Interviewer: What chemical problem does this site pose for a binder?

Designer: The target is a DUF2020 domain-containing protein from Corynebacterium, and the site is mostly a loop running out of a helix. Nonpolar side chains lie among acidic groups, threonines and exposed backbone, so a binder has to cover greasy surface while satisfying the polar groups beside it. Every structure and effect here is computed, by comparing predicted interfaces, and none is measured.

Interviewer: The target sequence is: MLDSNLPVDALPVIPAGKSEMVPCPYLDTQWVANTNGQRMIGQGIDARFNTPACVFWSFPDEPQATVIVRHMPTEQAAINVVDWAAPITTTEPVDENGWSGGRSGNPQGAVYAVQKGPVAVVVFSNQEQSLKAELIAKETIKNLNL

The starting design, an 88-residue minibinder, is: MPPPRNPEEVIEAARELAREKFSPEEVEELMEALEEFVDVGLHGTKEEAEEVFEESIKRLKKRSRMLAYLYKFTAERLLELIEEERRR

Predicted starting complex, target first:
């Protein structure tokens, strides 16, 4: 139920050779590939997170997208997740439909990270346009009814 | 209306924006942080200004993420003006 045993900056860990065994329960594989503009060669989950974190690959060593949903003990803890993922110093604000956070994009990749109450949603994409990370985050929010 | 041309005008513009969205206490904290940043930017080292900038963001975000973003954008504009002045 809560992610209190995982640090604010926890990243998913997907064991080698198991990435195609358990699909992301809240995102359609082909939809992610189409939205991020990348061919899908693998995916995996990290069930240490109460809502499993999802990782998608375009190449063996390079995730195309990483989706993290955090259920924190307090609102401040969820804010801290967003502050870690999208530091104010390097991002632009997001404030929409009760979700607050930050976004940025550059040739190395993009982030869209938002919090509402004790819940944080963080998406990293290997694509420069943070719009792609935003779309994945919004689909996650919709499919989980957050 | 023309963009602000000196640090005082930039800070006043930020105050007016902040008054629309934030409490008087939050506005006061923002103004104090911006004045501190200008002082360090004019009289300190680049490293000192960076430290003040980061500490101010850390303090202001405890109030509101949006207040900290307003500080960030304003301080970045102030830095541009301070650096232009030092080149003259």
């Amino acid at each position: 139920m809560l992610d209190s045993n995982l640090p604010v900056d926890a990243l998913p860990v997907i064991p080698a050779g198991k990435s195609e065994m358990v699909p992301c329960p809240y995102l359609d594989t082909q939809w992610v590939a189409n939205t991020n503009g990348q061919r899908m060669i693998g995916q995996g989950i990290d069930a240490r997170f109460n809502t499993p974190a999802c990782v998608f690959w375009s190449f063996p060593d390079e995730p195309q997208a990483t989706v993290i949903v955090r259920h924190m003990p307090t609102e401040q803890a969820a804010i801290n997740v967003v502050d870690w993922a999208a530091p104010i110093t390097t991002t632009e604000p997001v404030d929409e439909n009760g979700w607050s956070g930050g976004r940025s994009g550059n040739p190395q990749g993009a982030v869209y990270a938002v919090q509402k109450g004790p819940v944080a949603v963080v998406v990293f994409s290997n694509q420069e346009q943070s719009l792609k990370a935003e779309l994945i985050a919004k689909e996650t929010i919709k499919n989980l009814n957050l | 209306m023309p963009p602000p041309r000196n640090p005082e005008e930039v800070i006043e513009a930020a105050r007016e924006l902040a008054r629309e969205k934030f409490s008087p206490e939050e506005v006061e904290e923002l103004m104090e942080a911006l004045e501190e940043f200008v002082d360090v930017g004019l009289h300190g080292t680049k490293e000192e200004a960076e430290e003040v900038f980061e500490e101010s963001i850390k303090r202001l975000k405890k109030r509101s993420r949006m207040l900290a973003y307003l500080y960030k954008f304003t301080a970045e504009r102030l830095l541009e003006l301070i650096e232009e002045e030092r080149r003259r």

Where do they meet?

Designer: From the binder's third helix, I57 and K61 rest against target I88, and K61 pairs with target D83. The fourth helix supplies R65, M66, A68, Y69, K72 and F73, mostly along the target's I88 to P93 stretch.

Interviewer: With K58E, does the binder become less sticky toward the target?

Designer: No, it is predicted to become stickier, and this becomes the working design. Position 58, in the third helix, has no lasting target contact with either charge. Binder R65 shifts, however: it leaves target S100 and G101, settles against I79 and hydrogen bonds to the backbone of A86. The benefit may therefore be indirect.

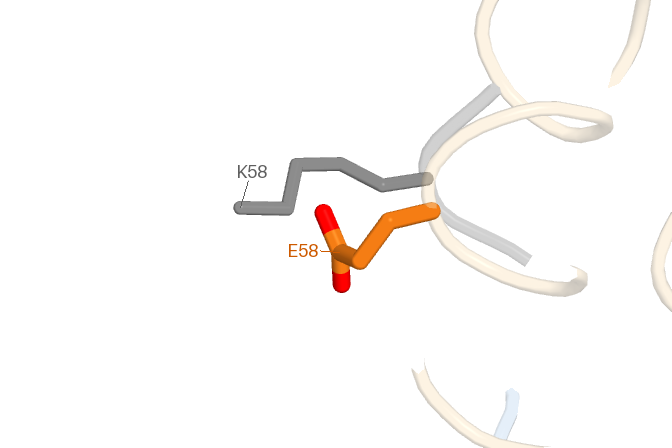
K58E, with the old side chain gray and the new one orange; target residues, blue in close-ups, are too distant to appear here. Throughout, dashed lines are the polar contacts of just the one model drawn; the description keeps to bonds found in a majority of the models.

Interviewer: Say what E26S does to the interaction.

Designer: Nothing notable; the modelled interaction holds. Neither glutamate nor serine engages the target from this spot in the second helix, and the working design keeps E26.

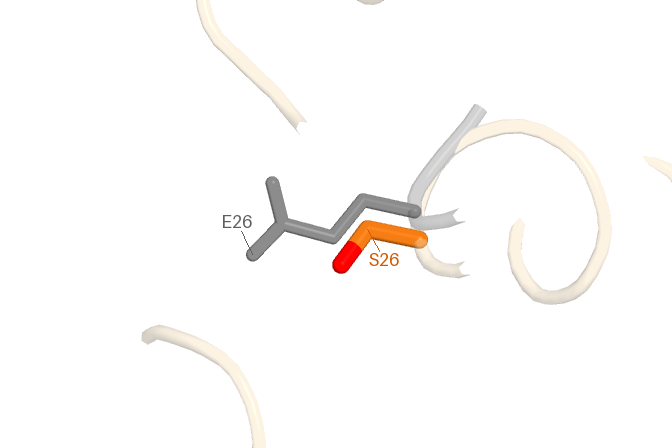
E26S, with no target residue near enough to draw.

Interviewer: Do K61I, A68R and K72R together make the association less stable?

Designer: Yes, far less stable in the prediction. Isoleucine at 61 gives up the salt bridge to target D83 and the packing against D83 and I88. The new R68 bridges to D83 instead and still touches I88, while R72 retains the lysine's contacts. Binder R65 also moves from target I79 toward G101. Perhaps a bridge from 68 cannot stand in for one from 61, but the replacements cannot be judged separately.

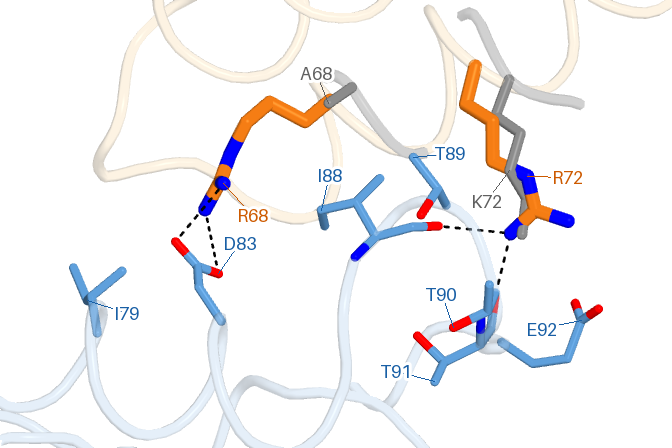
K72R and A68R, with target residues including D83, I88, T89 and T91.

Interviewer: R65S: good idea or bad idea for binding?

Designer: Bad idea; predicted binding drops steeply. The arginine lies across target I79, V82 and I88, forms a salt bridge with D83 and hydrogen bonds to the A86 backbone. With serine, the binder has no reliable placement. A short, uncharged side chain presumably cannot span that mixture of nonpolar and polar partners.

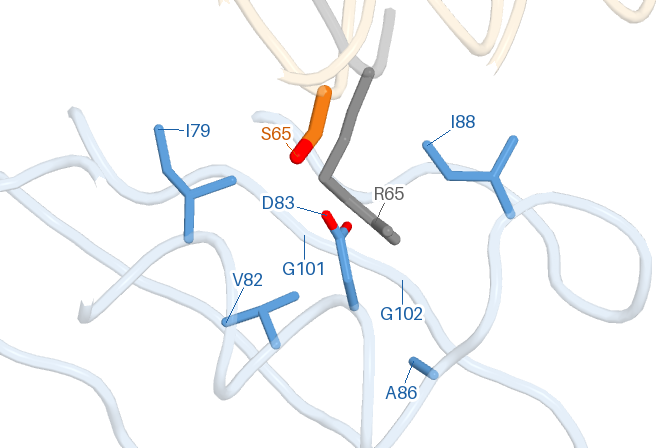
R65S, with target residues including I79, V82, D83, A86 and I88.

Interviewer: Does combining K61L, R65K and Y69K strengthen binding?

Designer: No, computed binding gets much weaker. Beforehand, K61 and R65 both pair with target D83, while Y69 covers target I88, T91, E92 and P93 and hydrogen bonds to T91. The candidate's arrangement is too uncertain to read new contacts from. Losing a charge, the arginine's branched tip and an aromatic ring could each contribute.

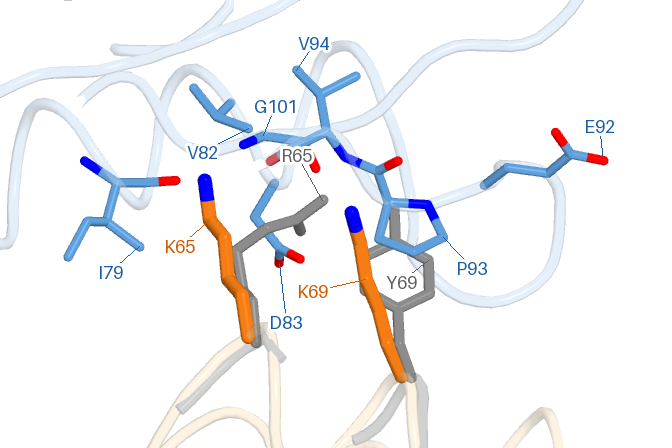
Y69K and R65K laid onto the earlier design's pose, near target V82, D83, E92 and P93.

Interviewer: Does A68G weaken or strengthen the association?

Designer: It is predicted to do neither. Alanine leans on target I88, whereas glycine only grazes it, which suggests that the methyl group adds little. The working design stays as it is.

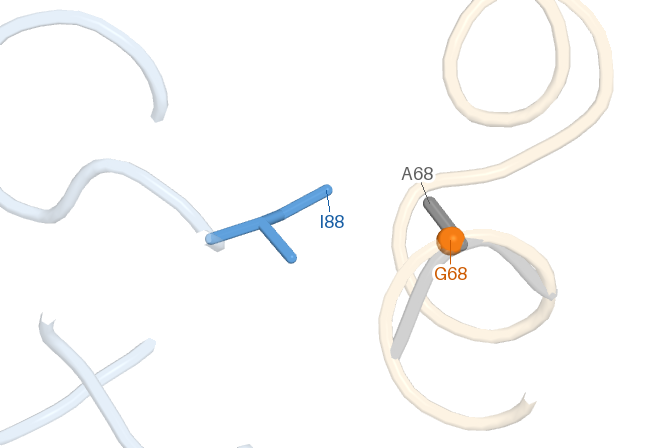
A68G beside target I88.

Interviewer: Is the binder less sticky with R87G?

Designer: No, it is expected to be about equally sticky. Binder position 87 lies at the far end of the fourth helix, where neither residue holds on to the target. The replacement is not adopted.

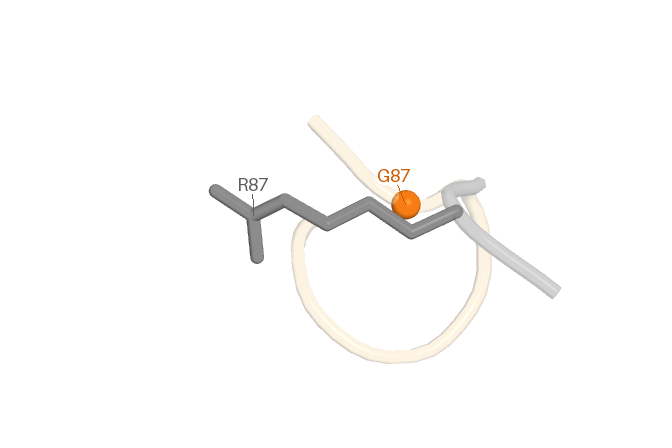
R87G, with no target residue within drawing range.

Interviewer: What does L17I do to the interaction?

Designer: Nothing notable in the prediction. It moves a side-chain branch in the first helix, with no settled target contact before or after, and L17 stays.

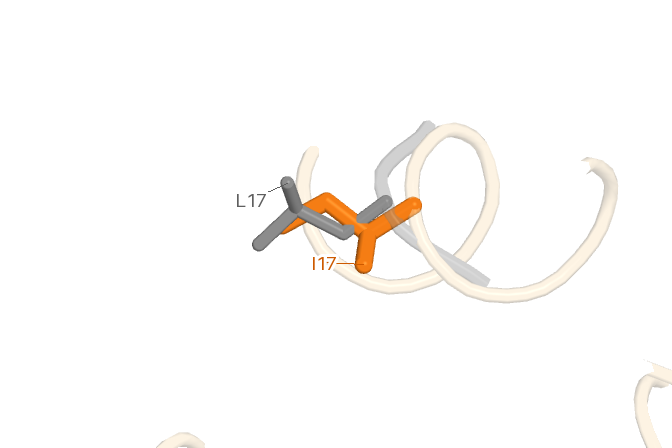
L17I, with no target residue close enough to show.

Interviewer: Do M66A, A68P and Y69L make the association less stable?

Designer: Yes, the modelled association becomes much less stable. In the working design, M66 touches target P93 and D95, A68 touches I88, and Y69 lies along the loop between I88 and P93. No dependable complex emerges for the candidate. Smaller side chains at 66 and 69 may uncover the loop, and proline may distort the helix, but their shares are unknown.

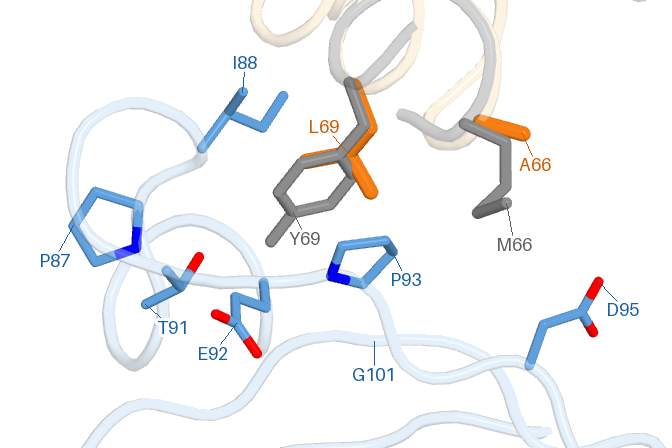
Y69L and M66A overlaid on the earlier pose, near target I88, T91, P93 and D95.

Interviewer: K61Q, R65A and K72R: good idea or bad?

Designer: Bad idea; predicted binding falls sharply. K61 and R65 normally pair with target D83, and K72 hydrogen bonds to the backbone of target I88 and T91. The candidate cannot be placed with confidence. Neutralizing the partners of D83 is a plausible cause, although nothing here separates that from K72R.

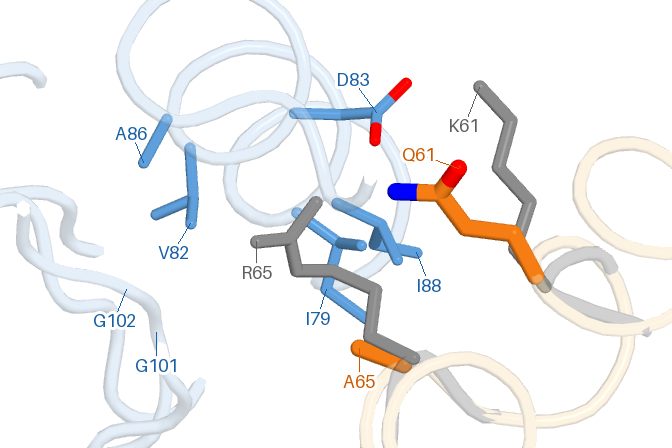
R65A and K61Q overlaid on the earlier pose, near target I79, V82, D83 and I88.

Interviewer: Do A68D, Y69W and K72S strengthen binding?

Designer: No, it is computed to be far weaker. The original residues all meet target I88, with Y69 and K72 also hydrogen bonding to the loop; where their replacements would sit is unresolved. Aspartate brings negative charge toward an acidic surface, tryptophan is bulkier and lacks the hydroxyl, and serine lacks lysine's reach. Any of these might hurt.

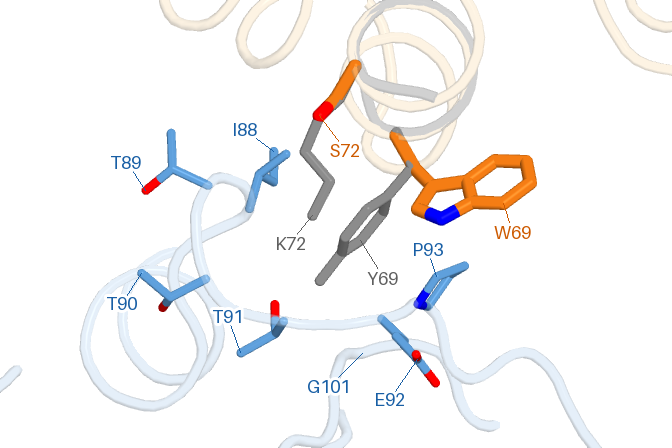
Y69W and K72S laid onto the earlier pose, near target I88, T89, T91 and P93.

Interviewer: Does the candidate with K61R, R65K and Y69F weaken or strengthen the association?

Designer: It greatly weakens the predicted association. The original residues provide the salt bridges to target D83 and hydrogen bonds to A86 and T91, and the candidate yields no trustworthy arrangement. Its charges and aromatic ring are preserved, so exact shape and hydrogen bonding appear to matter, though no single replacement can be blamed.

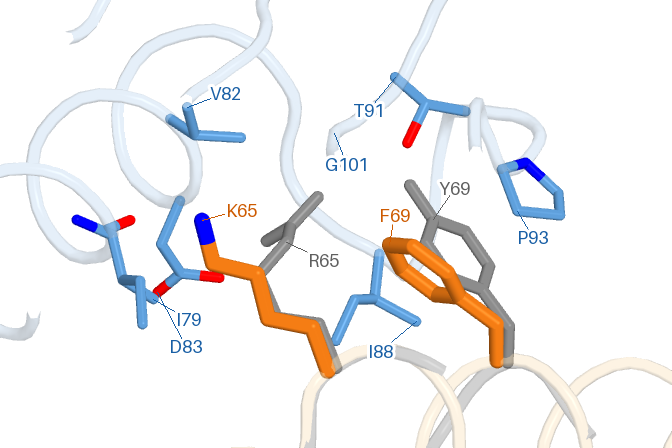
R65K and Y69F laid onto the earlier pose, near target D83, I88, T91 and P93.

Interviewer: With L60I, does the binder become less sticky?

Designer: No, about equally sticky, as modelled. Although it neighbours K61 in the third helix, position 60 makes no persistent target contact with either side chain. Leucine remains.

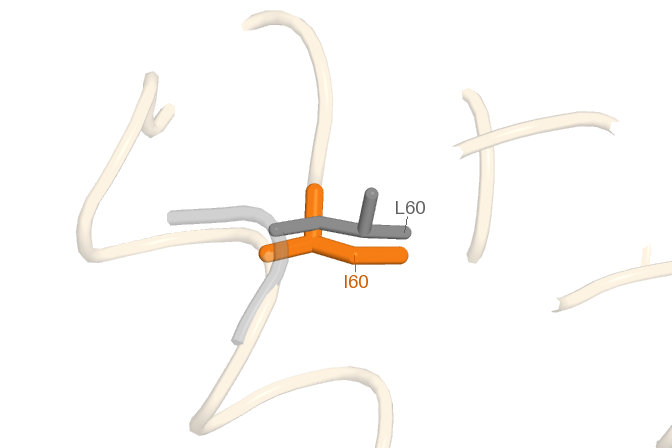
L60I, with no target residue near enough to appear.

Interviewer: Say what E76R does to the interaction.

Designer: Nothing notable; the predicted interaction holds. Glutamate at this fourth-helix position has no regular partner on the target, while arginine reaches the backbone of target T89 with a hydrogen bond. That bond may only repay the cost of shedding water and restraining a flexible side chain. The working design keeps E76.

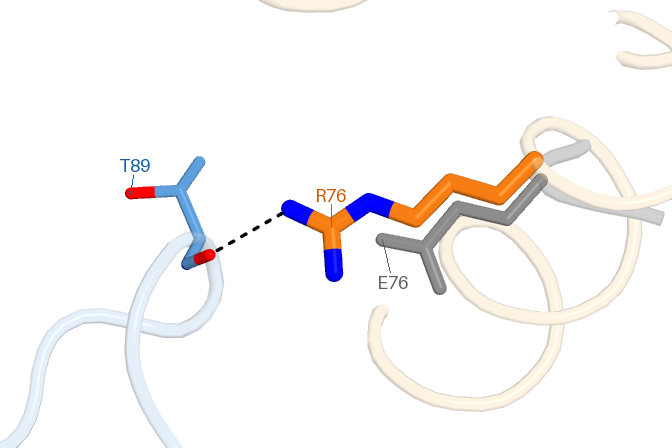
E76R beside target T89.

Interviewer: Do E36R, E54L and A68G make the association less stable?

Designer: No, it is predicted to become more stable, and all three join K58E in the working design. Position 36, in the second helix, has no lasting target contact either way. In the third helix, L54 just brushes target T89, where glutamate had no stable contact, and G68 only skims target I88. These contacts do not explain the gain. Removing acidic residues may ease repulsion from an acidic target. A68G alone changes little, but that does not tell us which replacement deserves credit.

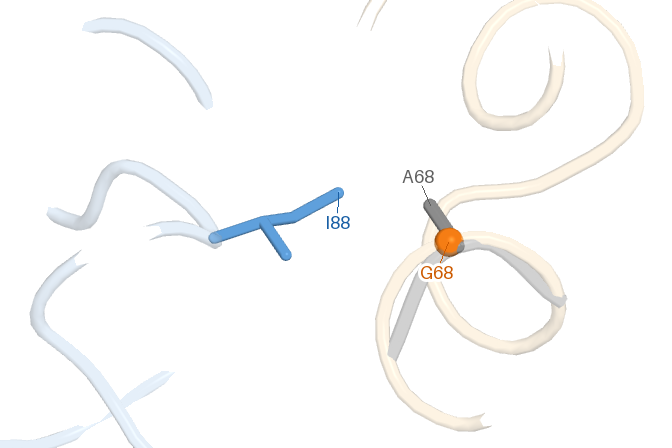
A68G in this candidate, beside target I88.

Interviewer: R65F: good idea or bad idea for binding?

Designer: Bad idea; expected affinity drops a long way. The binder no longer finds a convincing position. Phenylalanine could in principle cover target I79, V82 and I88, but cannot reproduce arginine's bonds to D83 and the A86 backbone. Nonpolar bulk seems insufficient here.

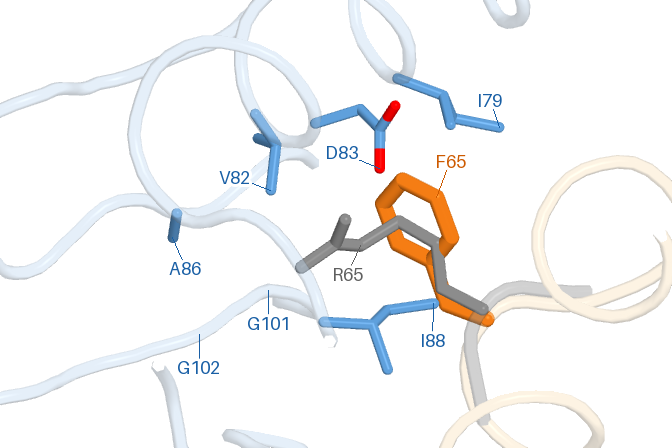
R65F overlaid on the earlier pose, near target I79, V82, D83, A86 and I88.

Interviewer: Does Y69F strengthen binding?

Designer: No, predicted binding gets weaker. The ring still rests on target I88, E92 and P93, but both the hydrogen bond and the packing with T91 disappear. Since only the hydroxyl is removed, its bond to that threonine probably helps secure the loop.

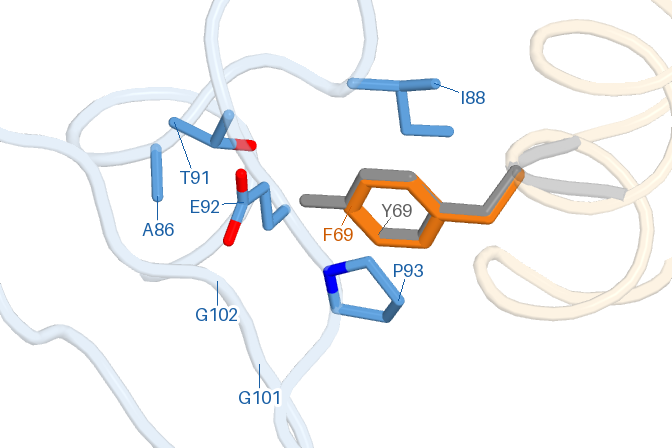
Y69F, with target residues including I88, T91, E92 and P93.

Interviewer: Does R65M weaken or strengthen the association?

Designer: It weakens the computed association severely. Methionine resembles the flexible stem of arginine but has no charged tip for target D83 and no donor for the A86 backbone, and the complex becomes uncertain. Taken with serine and phenylalanine, this suggests that position 65 needs reach and polar bonding together.

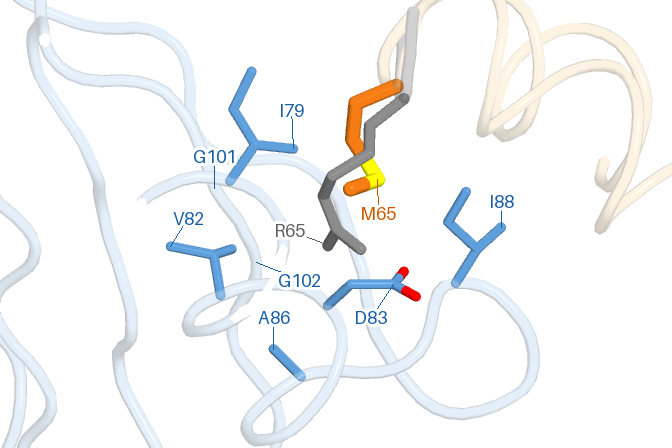
R65M laid onto the earlier pose, near target I79, V82, D83, A86 and I88.

Interviewer: Is the binder less sticky with Y69L?

Designer: Yes, it is predicted to be far less sticky. Tyrosine spreads over target I88, T91, E92 and P93, whereas leucine leaves the binder without a well-defined fit. Phenylalanine also lacks the hydroxyl yet stays in place and suffers less, so the flat ring probably contributes in its own right.

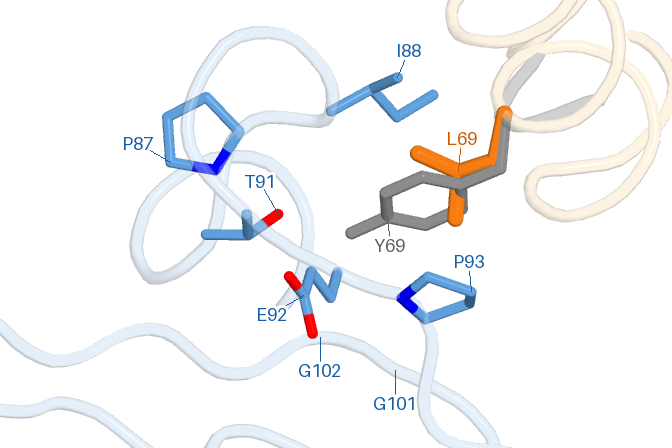
Y69L overlaid on the earlier pose, near target I88, T91, E92 and P93.

Interviewer: Which design comes out best overall?

Designer: The one carrying E36R, E54L, K58E and A68G. It is predicted to bind far better than the starting design, and its interface is modelled with confidence.

Its sequence is: MPPPRNPEEVIEAARELAREKFSPEEVEELMEALERFVDVGLHGTKEEAEEVFLESIERLKKRSRMLGYLYKFTAERLLELIEEERRR

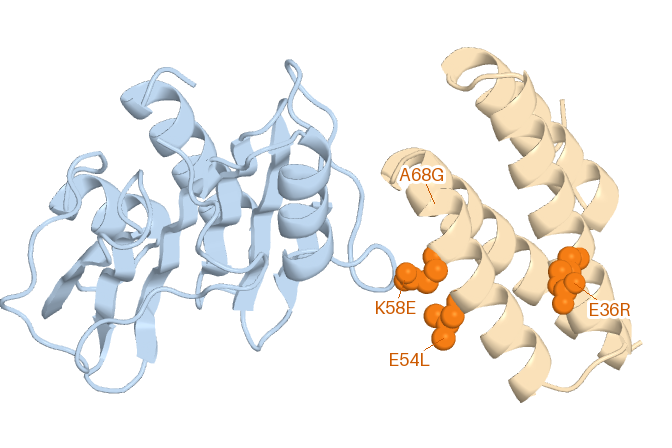
The whole final complex, with the target pale blue, the binder pale orange and the side chains that differ from the start as orange spheres.

Interviewer: So what does this target want from a binder?

Designer: The predictions favor arginine at binder position 65, lying over target I79, V82 and I88 while bonding to D83 and the A86 backbone. They favor tyrosine at 69, with its ring against the loop and its hydroxyl on target T91. Single replacements support both choices.

Around these, the favored design has K61 pairing with target D83 and K72 reaching the loop backbone, with nonpolar I57 on target I88 and M66 and F73 on target P93. Those preferences are less certain, because 61, 66 and 72 change only in combinations, and 57 and 73 never change. Alanine or glycine serves at 68.

The predictions argue against short or purely nonpolar residues at 65, against losing the hydroxyl or ring at 69, and against replacing several central residues at once, even with similar ones. They favor keeping that core intact and varying the positions around it.